Researcher: A leucine on a helix of the target lies between a binder leucine and a binder phenylalanine, in a hydrophobic patch edged with acidic residues. The target is D-alanine--poly(phosphoribitol) ligase subunit 2 from Streptomyces, and the design is an 84-residue minibinder.

Target: MNGTTPDLGSTGTGTAGALPDPELITERITGFLTASLRVSVGPDDDYFAQGLANSLFSLELVTFVEDTFGLTVEVEDLNLDSFRTARRVTDFVLSKAGPGTGEAHADAV

Starting design: SPEASGREEQVILYRLVQIKRPIRRILKAAEEATSPGEREAVARAARNMIRELKRLKKEFPPPNSDFFDINVERLEAALRELEA

Structure prediction before any mutation:
């Protein structure tokens, strides 16, 4: 399938902000998921629908995301749609780093 | 409860996230504390948090109650390091 991606607003390389490339964000998240759940988790796997994750794991994932990317997750962000796959979590991270996000905290290890 | 749908779960998760943030801050401070005054202040914060977590646990039925047991254990381990 050769659906050429439109390049709307592509002049910026995406590195002008503080966050890494979306692919690197996704790799960090899939790495965390794979290690935590002890099964291979791809970027589009819905680990809640597959029964791999429960509510306590959601807490670990949310706090991992907050610490790794210096974000604050709000209550409306916890509708779980944003956290169902690594790709959606990546989109969430990028959306929080865009306009309107507060100053990110220093990265935690 | 059949109405324990996404909204109730969301509110519960958010409340647990709010509790988790100061726990993580205390645990990080415990790793970084160097002076006796810093170590004592963090140890006091950890003891206060343990007391609070044990009290709050009663409001959360399983499996969410496990969150409190896990974090009490982490704070107790940090206390042992601070007091060593």

Modeller: That leucine is the target's L59. The binder lays helix 1 across the patch, with helix 3 reaching in alongside. Every structure and outcome here comes from computational prediction of the interface, not from measurement. Each variant is compared with the reference, the best design so far, which is initially the starting design.

Researcher: What does Q10V do, on the binder's helix 1?

Modeller: It is predicted to be damaging. Q10 hydrogen-bonds to the backbone of target V75 and rests against V75, L78 and N79. With valine, the binder has no reliable placement. Valine is shorter and its side chain cannot hydrogen-bond, so lost reach and polarity are plausible causes.

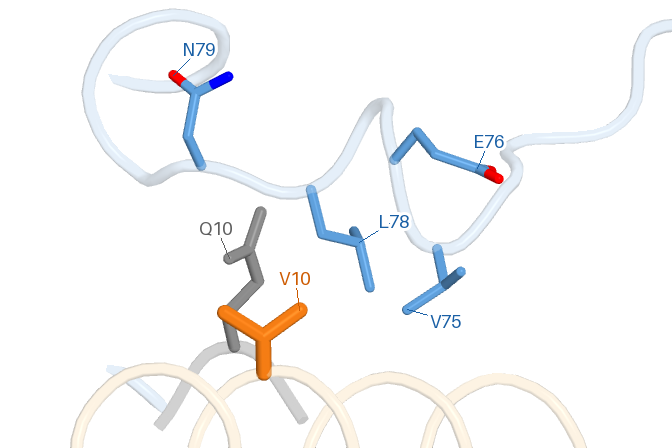
Q10V, with the old side chain in gray, the new one in orange, and target V75, E76, L78 and N79 in blue. The close-ups each come from a single predicted structure, whose polar contacts are dashed; some don't hold up in repeat predictions, and the text doesn't count them.

Researcher: And R21H on helix 1, together with F67L on helix 3?

Modeller: That pair is predicted to be severely damaging. Binder R21 forms a salt bridge with target E66 and a hydrogen bond to the V73 backbone, while binder F67 covers target L59. The variant's binding mode is uncertain. Histidine lacks arginine's length and dependable charge, and leucine offers less surface than phenylalanine, so either could contribute.

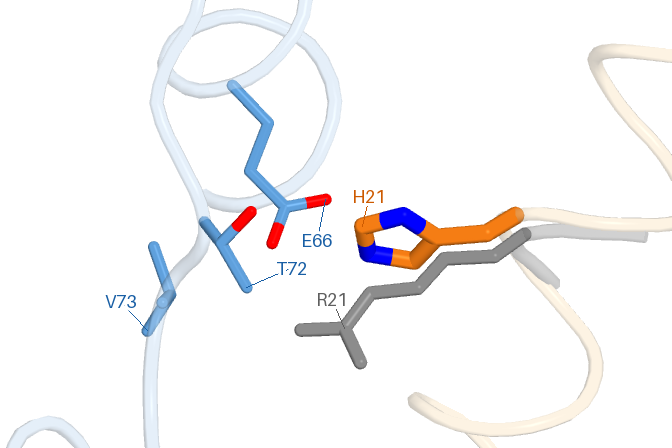
R21H laid onto the earlier design's pose, near target E66, T72 and V73.

Researcher: How about L16V with K20S, a turn apart on helix 1?

Modeller: The prediction is strongly damaging. In the reference, L16 meets target L59 and K20 lies against target T63, but the variant yields no trustworthy complex. Both substitutions shorten a side chain, which may leave a gap along the target helix. Their separate effects are unknown.

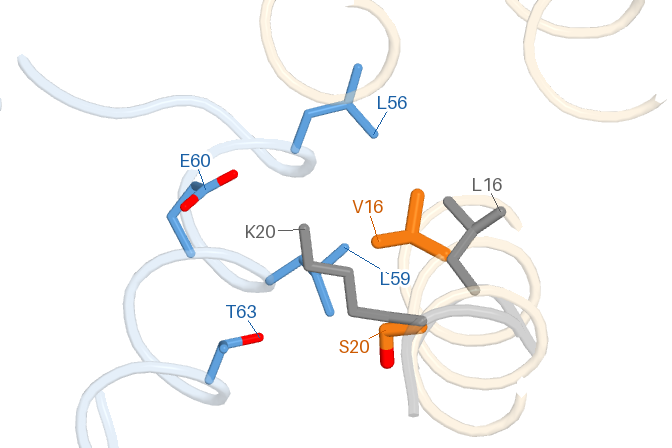
L16V and K20S, with target L56, L59, E60 and T63.

Researcher: What happens with V17A and N64G?

Modeller: Together they are predicted to be very damaging. V17, on helix 1, touches target V62, whereas N64, on helix 3, only grazes target S55 and L56. The variant cannot be placed with confidence. Alanine removes hydrophobic bulk and glycine can loosen a helix, so I cannot assign the loss to just one.

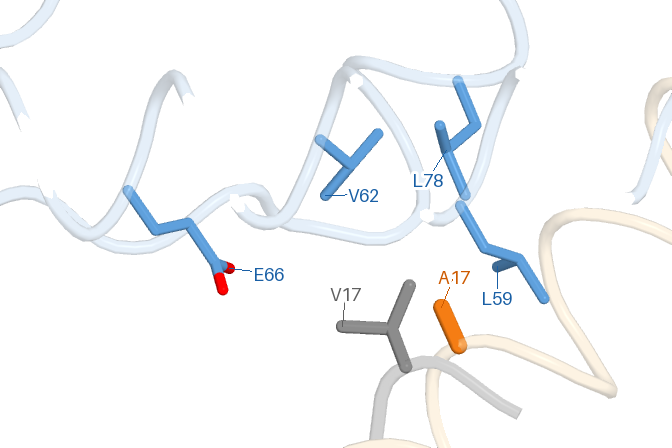
V17A, with target L59, V62, E66 and L78.

Researcher: Take Y14L and R24K, both on helix 1.

Modeller: This variant is predicted to be damaging. Y14 spreads over target E74, V75 and L78, and R24 leans on target D67. The new contacts are too uncertain to read. Lysine keeps the charge while leucine gives up a broad ring, which makes Y14L a reasonable suspect, though it is not isolated.

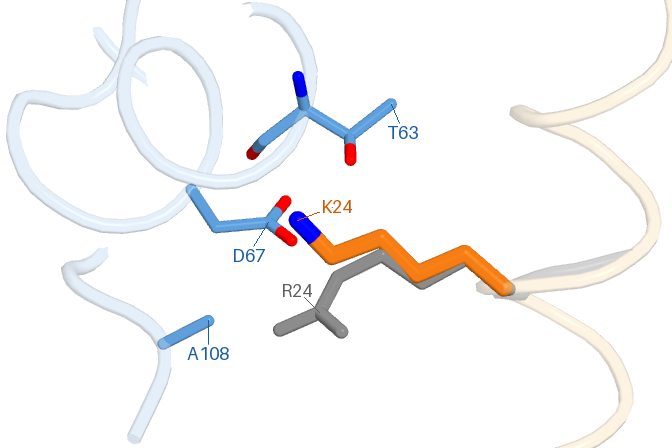
R24K superimposed on the earlier design's pose, with target T63, D67 and A108.

Researcher: What about F67L alone?

Modeller: Even alone, it is predicted to be severely damaging. With leucine in place of the ring that covers target L59, no dependable arrangement emerges. I infer that hydrophobicity is insufficient here, and that size and shape matter. This substitution could also account for the earlier paired result, leaving the effect of R21H unknown.

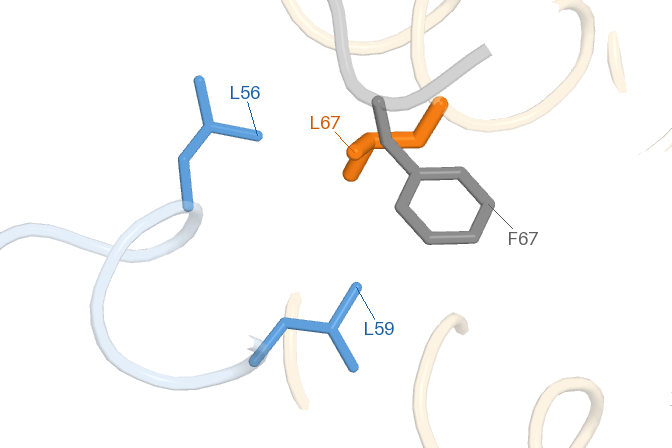
F67L beside target L56 and L59.

Researcher: How do L13S and L16F fare, on helix 1?

Modeller: They come out as highly damaging in the prediction. L13 sits against target S55 and L16 against target L59, and the variant's position on the target is unresolved. Serine sheds nonpolar surface, while phenylalanine may crowd its neighbours. Either or both could be responsible.

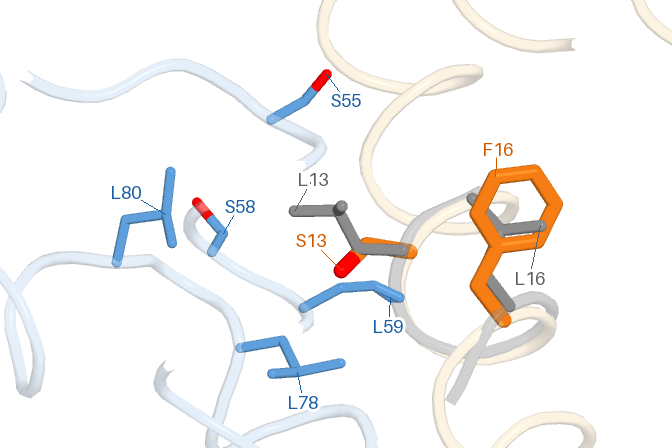
L13S and L16F laid onto the earlier design's pose, with target S55, S58, L59, L78 and L80.

Researcher: Back at binder position 10, what does Q10H do?

Modeller: It is predicted to be strongly damaging. No reliable complex shows whether glutamine's bond to the target V75 backbone is replaced. Histidine can hydrogen-bond, but its rigid ring presents those atoms differently. Taken with Q10V, this suggests a need for glutamine's particular reach and geometry.

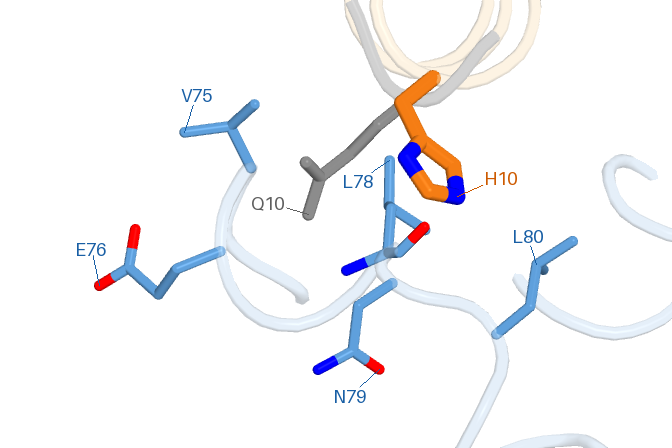
Q10H overlaid on the earlier design's pose, near target V75, E76, L78, N79 and L80.

Researcher: And V17L, in the middle of helix 1?

Modeller: That is predicted to be highly advantageous, and the variant becomes the reference. Valine touches only target V62. Leucine keeps that contact and extends to L59, V73 and L78. Its extra carbon apparently lets it fill a hydrophobic hollow between the target's helix and the neighbouring loop residues.

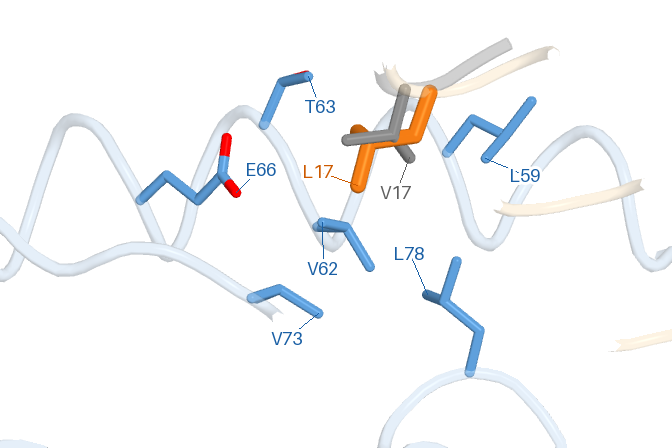
V17L among target L59, V62, T63, E66, V73 and L78.

Researcher: With L17 carried forward, what do F67M and R74G do on helix 3?

Modeller: The combination is predicted to be damaging. In this reference, F67 contacts target L56 and L59, and binder R74 forms a salt bridge with target E60. Methionine retains only L59, and glycine loses the bridge. Thinner packing, lost charge pairing and a more flexible helix may each play a part.

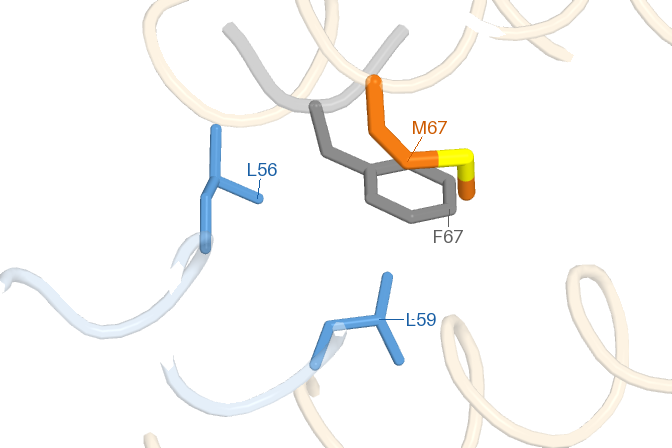
F67M next to target L56 and L59.

Researcher: What about R24V, further along helix 1?

Modeller: It is predicted to be advantageous, so it joins L17 in the reference. Arginine lies against target T63 and D67, with a salt bridge to D67. Valine keeps only the T63 contact, so the contacts do not explain the gain. Exposed salt bridges often contribute little, and a compact side chain may cost less to hold in place.

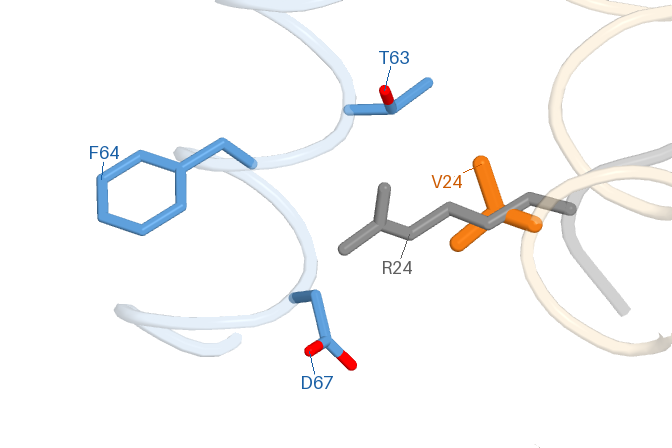
R24V, with target T63, F64 and D67.

Researcher: How does L17Y compare?

Modeller: Tyrosine there is predicted to be severely damaging. In the current reference, L17 nestles against target V62 and V73, whereas the variant has no well-defined docking. The hollow probably has a size limit: valine underfills it, leucine fits, and a large ring with a polar tip does not.

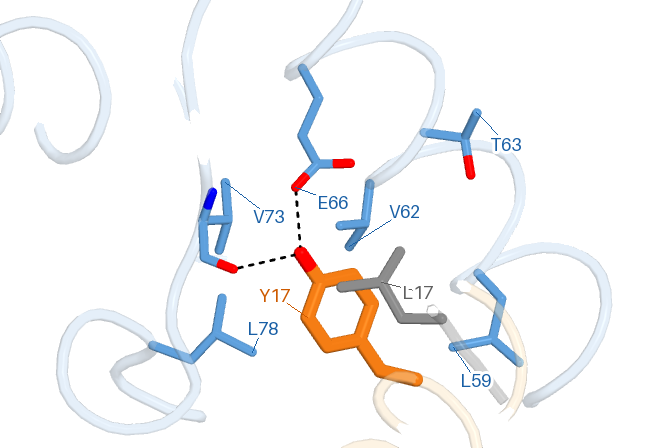
L17Y among target L59, V62, T63, E66, V73 and L78.

Researcher: And Y14M?

Modeller: The predicted effect is damaging. Methionine touches the same target residues as tyrosine, E74, V75 and L78, so no lost partner explains it. A flat, rigid ring may cover that surface better than an aliphatic chain, which would also fit the variant containing Y14L.

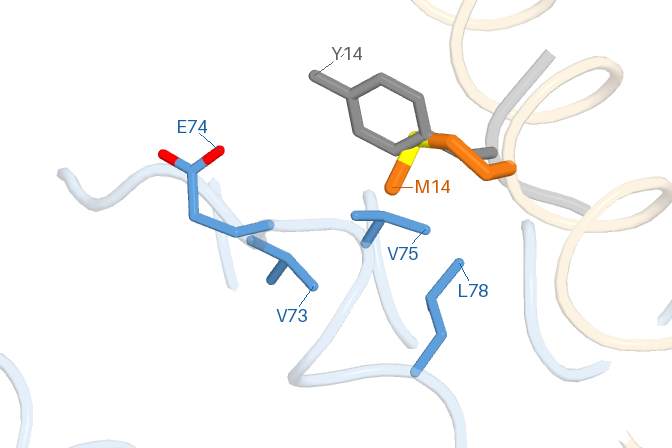
Y14M, with target V73, E74, V75 and L78.

Researcher: What does A77R do, on helix 3?

Modeller: It is predicted to be tolerated, with essentially no change, and the reference keeps alanine. Neither side chain makes lasting contact with the target. Adding positive charge seems to offer little against this acidic target when it has no partner.

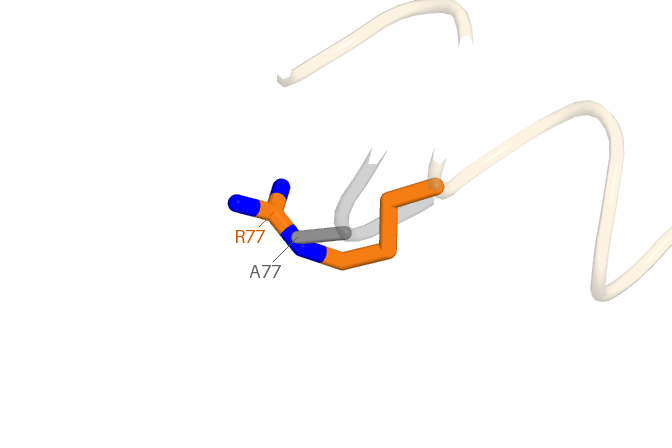
A77R, with no target residue close enough to be drawn.

Researcher: And V11I, on helix 1?

Modeller: The prediction is neutral: tolerated, but not carried forward. Valine just brushes target V75, and isoleucine makes no persistent contact. At the rim of the interface, exchanging these similar branched side chains appears to matter little.

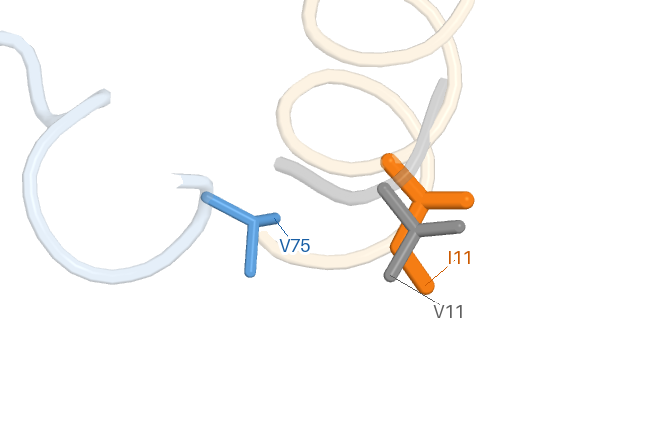
V11I near target V75.

Researcher: What happens with R21E and F67Y together?

Modeller: They are predicted to be very damaging. The reference has R21 bound to target E66 and the V73 backbone, and F67 against target L56 and L59. The variant gives no credible bound arrangement. Glutamate could repel E66, and tyrosine could push a hydroxyl against the leucines, but the two effects cannot be separated.

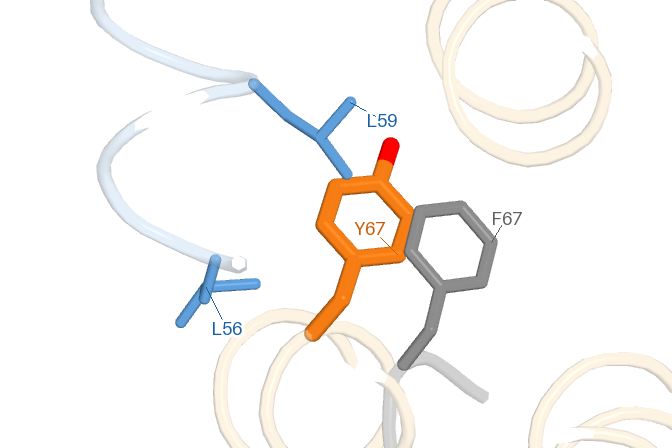
F67Y beside target L56 and L59.

Researcher: How about V11L on helix 1 with I70E on helix 3?

Modeller: This pair is predicted to be advantageous, and both enter the reference. L11 only skims target V75, as valine does. I70 has no stable target contact, and E70 sits near target E60, a like charge that would normally be unfavorable. The contacts therefore leave the gain unexplained. Leucine and glutamate generally suit helices well, which might help, but neither substitution can take the credit alone.

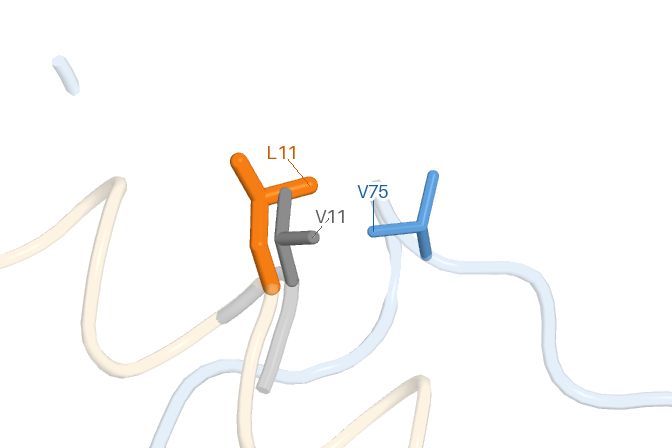
V11L near target V75.

Researcher: And E3I, near the binder's N-terminus?

Modeller: It is predicted to be tolerated, leaving the design about level with the reference, which keeps E3. Neither glutamate nor isoleucine engages the target steadily, so this end of helix 1 probably has little role at the interface.

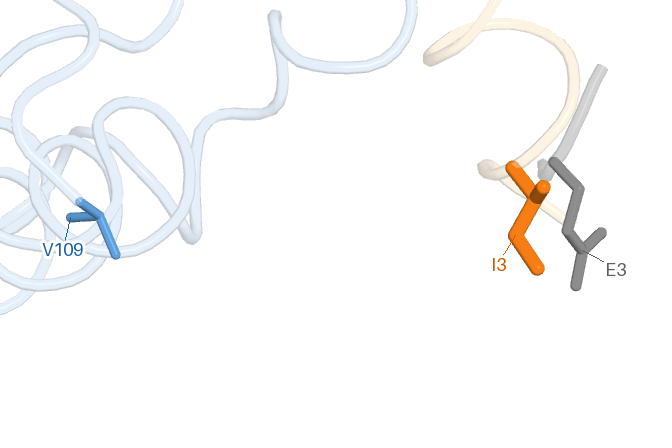
E3I, with target V109.

Researcher: Which design is best overall?

Modeller: The one carrying V11L, V17L, R24V and I70E. It is predicted to be far better than the start, and its interface is modelled with confidence.

Final design: SPEASGREEQLILYRLLQIKRPIVRILKAAEEATSPGEREAVARAARNMIRELKRLKKEFPPPNSDFFDENVERLEAALRELEA

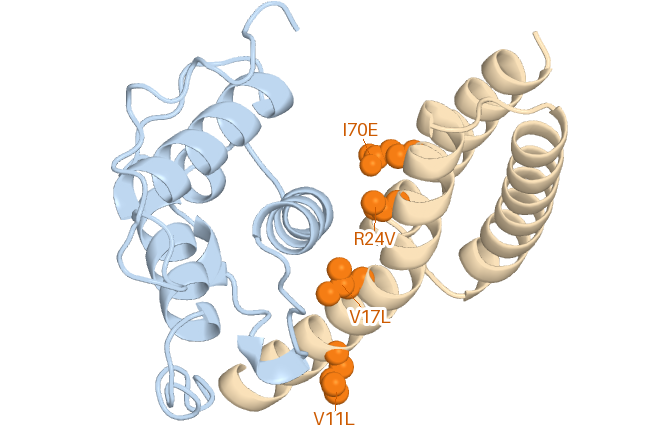
The whole final complex, with the target in pale blue, the binder in pale orange and the side chains that differ from the start as orange spheres.

Researcher: What does this target want from a binder, then?

Modeller: The predictions favor a closely fitted hydrophobic centre. On the binder, that means leucine at 17 against target L59 and V62, phenylalanine at 67 over target L56 and L59, and tyrosine at 14 across target E74, V75 and L78. Binder L13 and L16 complete that surface, although the evidence for them comes only from paired substitutions.

Around the centre, they favor polar side chains with enough reach. Binder Q10 hydrogen-bonds to the target backbone at V75 and L78. Binder R21 pairs with target E66 and the V73 backbone, while binder K20 and R74 form salt bridges with target E60, though none of these basic residues is varied alone. Not every salt bridge is worth keeping: at binder position 24, valine against target T63 is preferred to arginine.

The predictions argue against replacing Q10 with valine or histidine, trading the rings at 14 and 67 for aliphatic chains, and underfilling or overfilling the space at 17. Variants that remove the charge at 20, 21 or 74 also fare worse, so the cautious choice is to keep those positions basic, facing the target's acidic rim.